# A nanobody against a BolA family regulator

The target is a BolA family transcriptional regulator from Alphaproteobacteria.

Target sequence: MTVKKNIEKKLNNQLQPTLLEVIDESALHAGHAHSRPEGETHFRVRVASSAFNDISRIAAHRMVHDIIKDELSGPIHALSLETIKP

Starting nanobody, numbered sequentially: QVQLVESGGGLVQPGGSLRLSCAASGFTSSIKTMAWFRQAPGKEREGVSWLTIKGGSTTYVDSVKDRFTISRHNANNTVYLQMNMLKPEDTAIYYCAASVFITAEYDEELFQYWGQGTQVTVSS

This is the structural model for those sequences.
């Protein structure tokens, strides 16, 4: 099971998003000193959810970081995250 | 609470080099990303480079790519910005910033801690 699929499953289950994009961008960073060769270390995530209503953007970022904490503690080195209010 | 202190700014001729330092102190275990921003006279503050603590991932804006290098000493919570082949358009106040998020964005709102800035002036 890929890191991408784990992120998608967790975000879908927890946030019931109206938009979810999870893109592995590791190929754009393949020459960096600490990148692993297998990929799945750099992700771009766009997620729209009503769960983000009435909270700050920082709180929404913290919510997503909590949901995918295992992936962020494991393989992910960098995350570009866009949290969207529908 | 985290404090960030920049140093290493100054006046340099075009084509010259400077090395900026950012020393972090306090509750630094919470920091996941460190970055450099800059603000040129009359312009909005912009990102320059960032480095994630876990994994050591780095990136640069196109205008400084291949001229600037961000690096970190693991043992002392200090981040550096080596600036080579400096141009007059690099003249700015340079700010060190830190985030509790693993982020690949230059969005200032995502950075909770900021230094006071250090002036870099590139002039003949």
């Amino acid at each position: 099971m890929t890191v991408k699929k784990n992120i998608e499953k967790k975000l879908n289950n927890q946030l019931q998003p109206t938009l979810l994009e999870v893109i592995d961008e590791s190929a754009l960073h393949a020459g960096h000193a600490h990148s692993r060769p297998e990929g799945e270390t750099h992700f771009r995530v766009r997620v729209a959810s009503s769960a983000f209503n009435d909270i700050s953007r920082i709180a929404a970022h913290r919510m997503v970081h909590d949901i995918i904490k295992d992936e962020l503690s494991g393989p992910i080195h960098a995350l570009s995250l866009e949290t969207i209010k529908p | 609470q985290v404090q960030l202190v920049e140093s290493g700014g100054g006046l340099v001729q075009p084509g010259g080099s400077l090395r900026l330092s950012c020393a972090a102190s306090g509750f630094t275990s919470s920091i996941k990303t460190m970055a450099w921003f800059r603000q040129a006279p009359g312009k909005e503050r912009e990102g320059v480079s960032w480095l994630t603590i876990k994994g050591g991932s780095t990136t640069y804006v196109d205008s400084v790519k291949d001229r600037f290098t961000i690096s970190r000493h693991n043992a002392n919570n200090t981040v550096y910005l080596q600036m080579n082949m400096l141009k007059p358009e690099d003249t700015a106040i340079y700010y060190c910033a830190a985030s509790v998020f693993i982020t690949a964005e230059y969005d200032e709102e995502l950075f909770q801690y900021w230094g006071q800035g250090t002036q870099v002036t590139v002039s003949s």

All structures and binding effects described here are computed, not measured.

## CDR3 along the target's helix and strand

Trial 1 makes the binder swaps D107→E and E109→Q. Both original residues form salt bridges with target R57, and E109 also touches target I58. Against the reference (the best design so far, here the start), the modelled interface deteriorates. No reliable pose emerges. Lengthening one acid and neutralizing the other may disturb the pairing with the arginine.

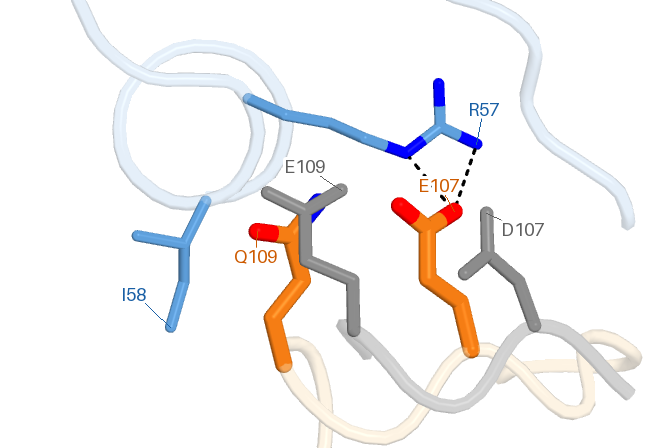
D107→E and E109→Q near target R57 and I58, with old side chains gray, new ones orange and target residues blue. Here and below, any dashes link polar atoms that lie close in one sampled model; only those that persist from model to model count as bonds in the text.

Trial 2 combines I102→L and E105→D in CDR3. I102 rests against target L72 and A78, while E105 hydrogen-bonds to target S80. The result is a predicted gain, and both swaps enter the reference. L102 lies against target I76, H77 and A78 and bonds backbone to backbone with L79. D105 keeps the S80 bond and adds one to the target's L81 backbone. Together they probably seat the loop better along the strand.

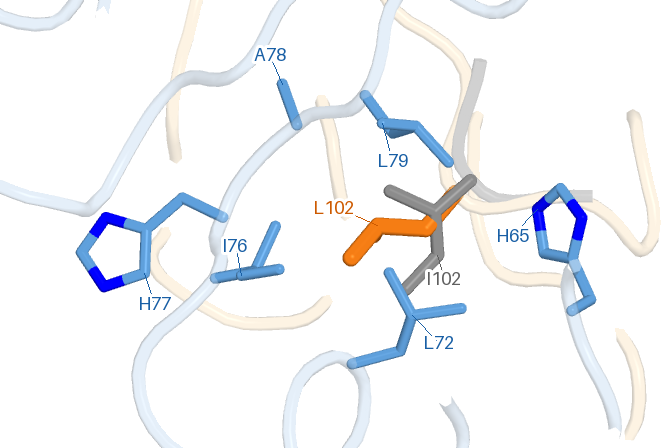
I102→L beside target L72, I76, H77, A78 and L79.

Trial 3 tests A104→F. The binder's alanine sits against target L79 and S80, sharing a backbone hydrogen bond with L79. The swap is predicted to destabilize the complex severely. Its pose is uncertain, but backbones this close probably leave no room for a ring.

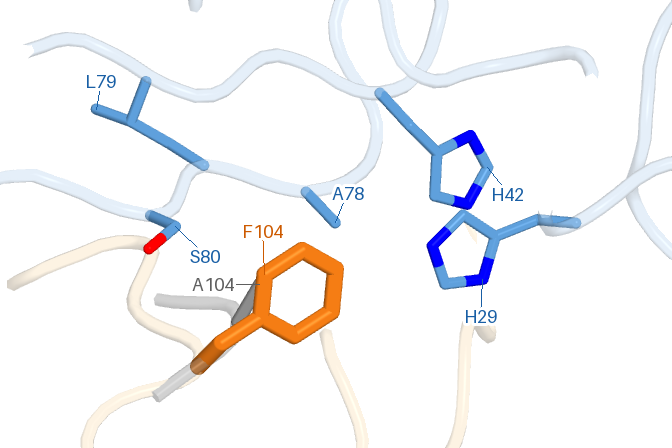
A104→F among target H29, H42, A78, L79 and S80.

Trial 4 makes D107→G, at the binder aspartate paired with target R57. A predicted loss follows. Glycine scarcely reaches the arginine, and although binder E109 and L110 now lean against it, they apparently cannot replace a side chain at 107.

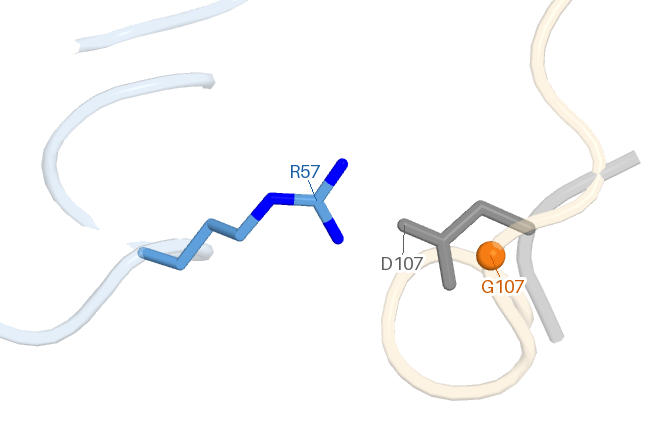
D107→G next to target R57.

Trial 5 pairs A104→E with D105→E, where the binder follows the target strand from L79 to L81. The modelled interface deteriorates sharply, leaving no dependable pose. Glutamate at 105 is compatible with the starting complex, so suspicion falls on the longer, charged residue at 104, though the swaps are not separated.

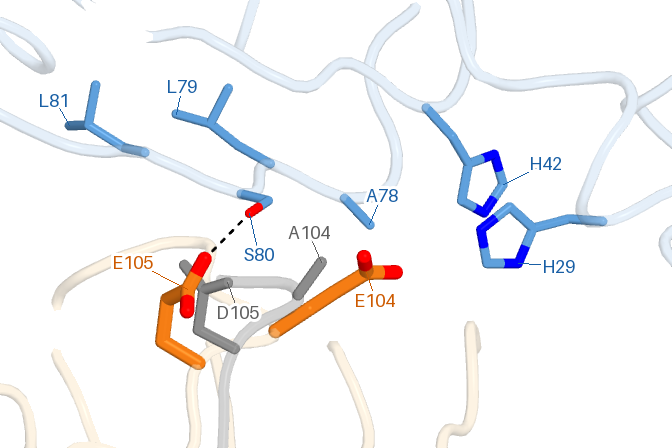
A104→E and D105→E near target H42 and A78 to L81.

## CDR2 and CDR3 across the site

Trial 6 introduces K54→S in CDR2 and L110→Q in CDR3. K54 hydrogen-bonds to the backbone of target L72, G74 and I76, and L110 touches target H61. The predicted loss is large, and the binder cannot be placed with confidence. Serine may be too short for those backbone bonds, or glutamine too polar for the helix face.

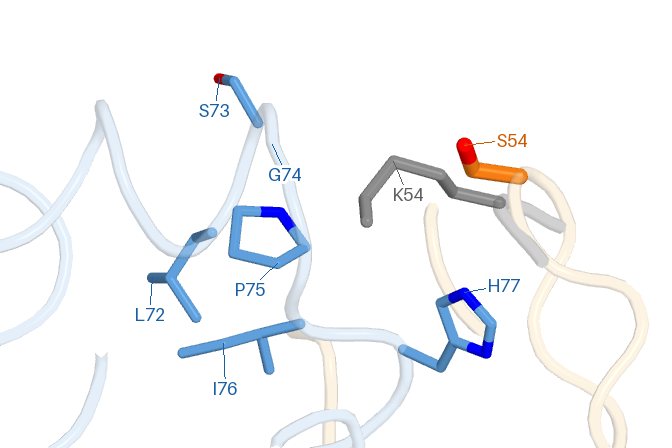
K54→S, overlaid on the earlier design's pose, beside target L72 to H77.

Trial 7 applies A104→I and D105→V to the binder residues that hydrogen-bond with target L79, S80 and L81. This pair is predicted to destabilize the complex greatly. No trustworthy pose results. Isoleucine may crowd the strand, while valine has no side-chain group that can accept hydrogen bonds.

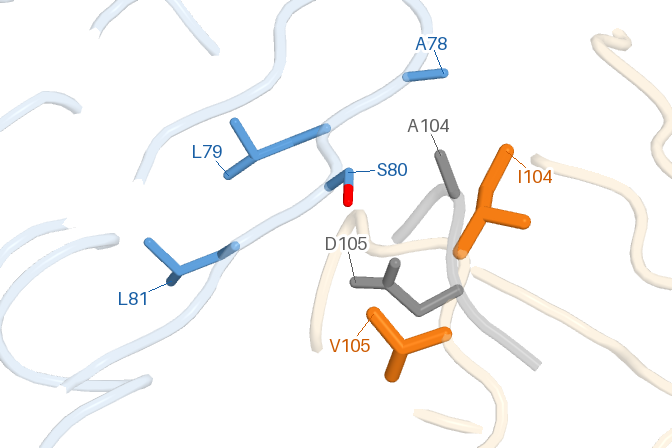
A104→I and D105→V along target A78 to L81.

## Binder position 101 and the target helix

Trial 8 is F101→I. The binder's ring spans target I58, H61, R62 and H65. The modelled interface deteriorates. Isoleucine retains only H61 and H65, and neighbouring L102 loses its backbone bond to target L79. A shorter side chain that branches next to the backbone seems to fit this surface poorly.

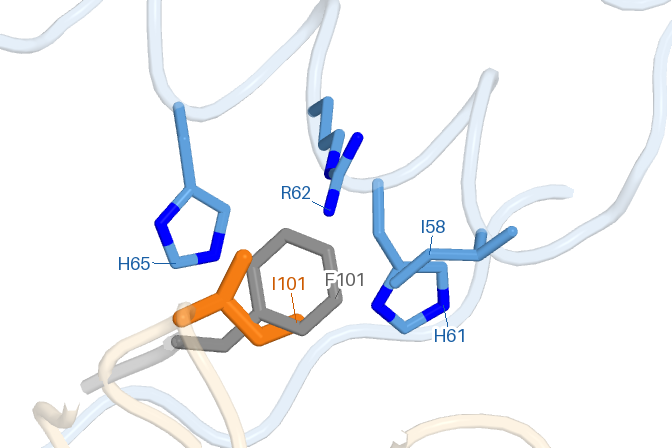
F101→I facing target I58, H61, R62 and H65.

Trial 9 makes F101→V, replacing the same ring on the target helix. Here the predicted loss is large. The pose is unresolved, but valine branches like isoleucine and is shorter still, so it plausibly covers even less of the helix.

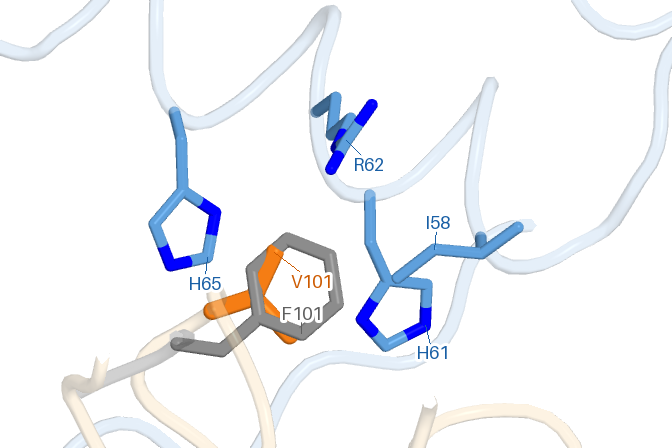
F101→V beside target I58, H61, R62 and H65.

Trial 10 couples F101→L with T52→N. Besides the ring's helix contacts, this involves CDR2's T52, which hydrogen-bonds to the backbone of target H77 and touches A78. The modelled interface deteriorates badly. Without a credible pose or a test of either swap alone, the cause stays open.

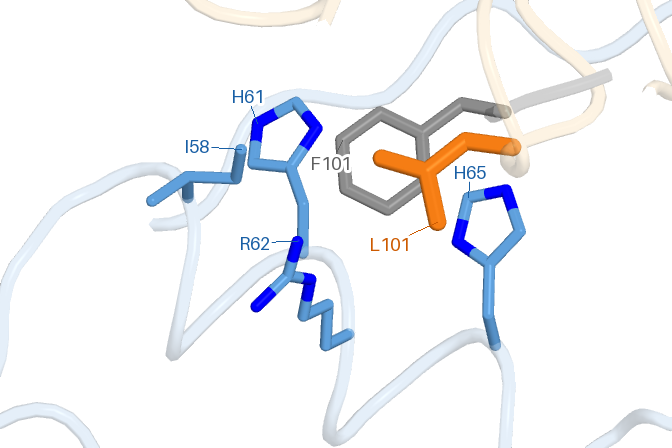
F101→L near target I58, H61, R62 and H65.

## The H77 loop and the R57 helix

Trial 11 tries G55→H in CDR2, where the binder's glycine only grazes target H77. The swap is predicted to stabilize the complex and joins the reference. H55 lies against target H77 and hydrogen-bonds to it and to the G74 backbone. Binder S57 also bonds to H77, while K54 trades its backbone bonds with target G74 and I76 for one with S73. Histidine probably helps by filling an empty spot with a ring capable of hydrogen bonding.

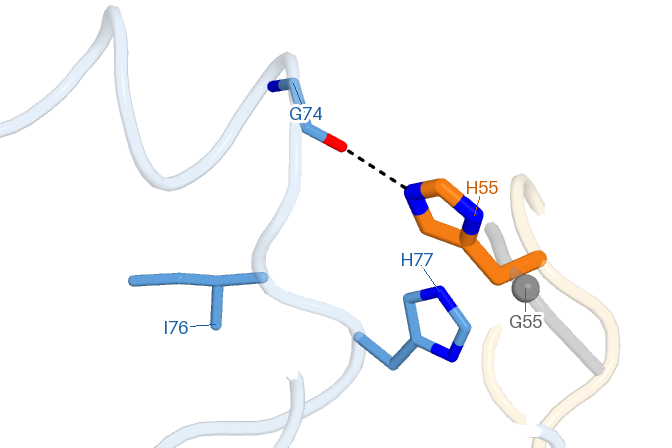
G55→H beside target G74, I76 and H77.

Trial 12 brings together F101→L and D107→Y. In the reference, F101 covers the target helix from I58 to H65, and D107 pairs with target R57. The modelled interface improves, and both swaps are kept. L101 touches target I58 and H65, while Y107 lies against R57 and H61, where binder E109 and L110 also close in on R57. Some hydrogen bonds go, including H55's to target G74 and L102's to L79, and binder S57 switches from target H77 to H42.

Broader packing around the arginine may outweigh the lost salt bridge, though neither swap can be credited alone. Leucine at 101 is evidently acceptable in this setting, which casts suspicion on T52→N in trial 10.

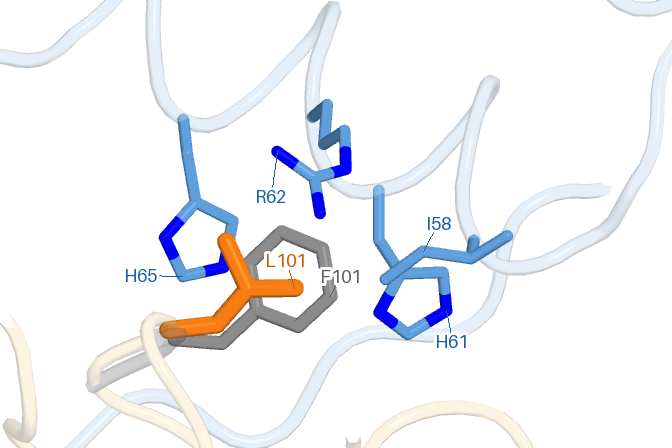
F101→L against target I58, H61, R62 and H65.

## The strand and the helix flanks

Trial 13 makes A104→T and Q112→E. Binder A104 adjoins target L79 and S80, whereas Q112 only skims target I58 and R62. The outcome is a predicted loss. T104 keeps the backbone pairing and adds a bond to L79, and E112 forms a salt bridge with R62. However, threonine no longer nestles against the strand, and binder W50, L101 and L110 lose contact with target A78, I58 and R57, respectively. The new polar bonds apparently do not repay the looser fit.

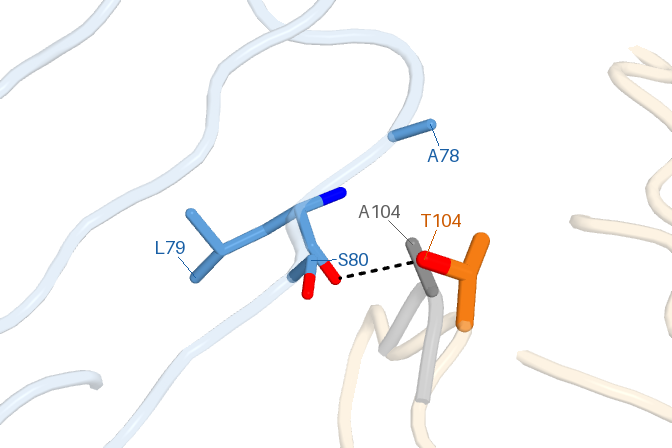
A104→T beside target A78, L79 and S80.

Trial 14 combines T52→S and L110→I. Binder T52 bonds to the target's H77 backbone, and L110 contacts target R57, I58 and H61. These swaps are predicted to destabilize the complex. I110 keeps the same partners, but S52 hardly reaches H77, and binder H55 and S57 lose their bonds to target H77 and H42. Threonine's methyl group may help hold CDR2 in position.

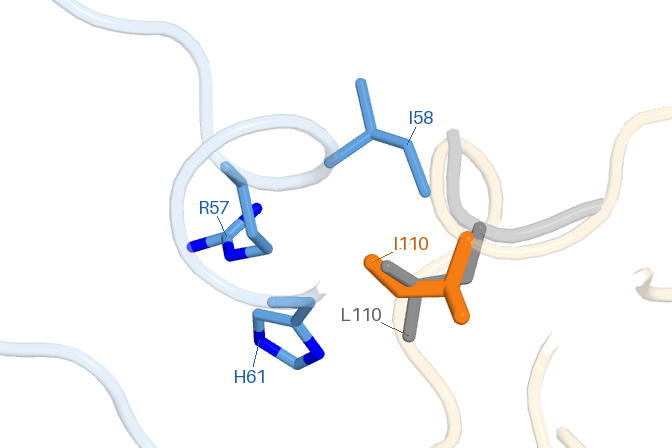
L110→I near target R57, I58 and H61.

Trial 15 joins L110→I, on that same helix patch, with S57→V, at the binder serine that hydrogen-bonds to target H42. The modelled interface deteriorates. I110 again preserves its contacts. V57 touches target H42 and H77 but offers no hydroxyl, and binder W50 and T52 lose their hold on target A78 and H77. The contacts point to CDR2 as the likelier cause.

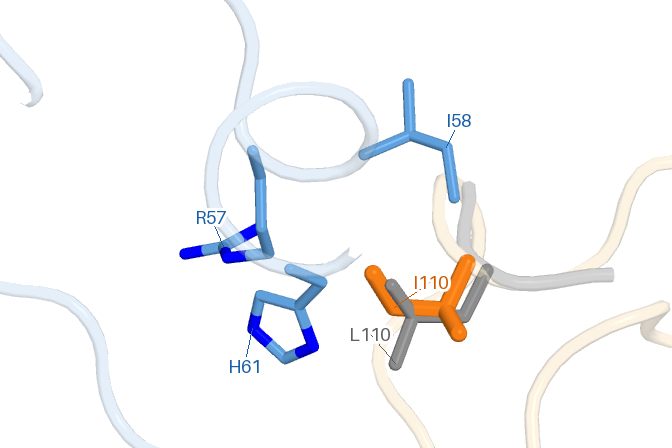
L110→I facing target R57, I58 and H61.

Trial 16 pairs L110→I with F111→Y. Binder L110 rests on target R57, I58 and H61, while F111 has no lasting target contact. A predicted gain results, and both swaps are retained. I110 keeps those partners, and Y111 also stays clear of the target. Elsewhere, binder L101 reaches target H61, A104 touches A78, and L102 regains its backbone bond to L79. The swapped residues' own contacts do not explain the gain, which may reflect a subtle reshaping of CDR3.

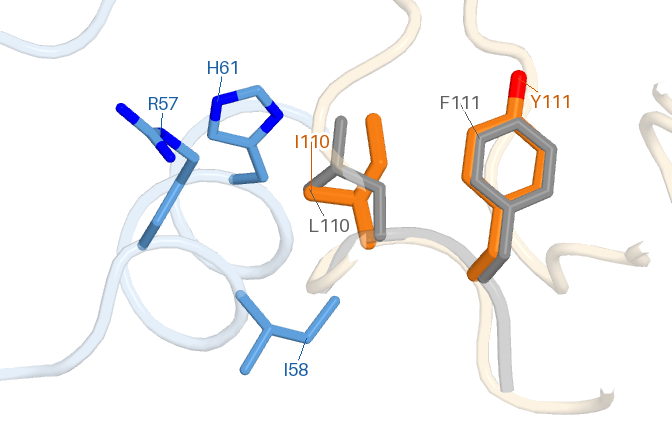
L110→I and F111→Y, with target R57, I58 and H61.

## The resulting complex

The trial 16 design is the best overall, with a confidently modelled interface and a large predicted gain over the start. It carries G55→H, F101→L, I102→L, E105→D, D107→Y, L110→I and F111→Y.

Final sequence: QVQLVESGGGLVQPGGSLRLSCAASGFTSSIKTMAWFRQAPGKEREGVSWLTIKHGSTTYVDSVKDRFTISRHNANNTVYLQMNMLKPEDTAIYYCAASVLLTADYYEEIYQYWGQGTQVTVSS

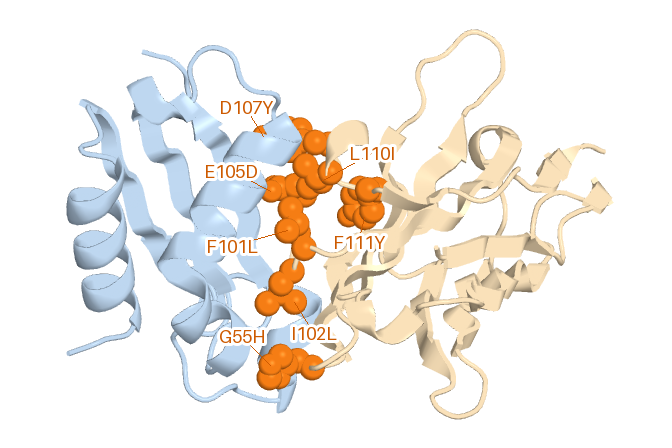
The whole final complex, with the target pale blue, the binder pale orange and side chains that differ from the start as orange spheres.

## What this target wants

Along the target's A78 to L81 strand, the predictions favor close backbone pairing, with binder L102, a small A104 and a short hydrogen-bond acceptor, D105. Every larger residue tried at 104 comes with a predicted loss, though only phenylalanine is tested alone.

On the target's R57 to H65 helix, they favor hydrophobic cover: leucine or phenylalanine at binder 101, and isoleucine or leucine at 110. Target R57 is best served by binder Y107 alongside the E109 salt bridge. Isoleucine or valine at 101 and glycine at 107 are best avoided.

Around the target's S73 to H77 stretch and H42, they favor hydrogen bonding from binder T52, K54, H55 and S57, with W50 against target A78. Of these, only H55 has support from a single swap. Throughout, the models suggest avoiding new polar contacts that come at the cost of a snug fit.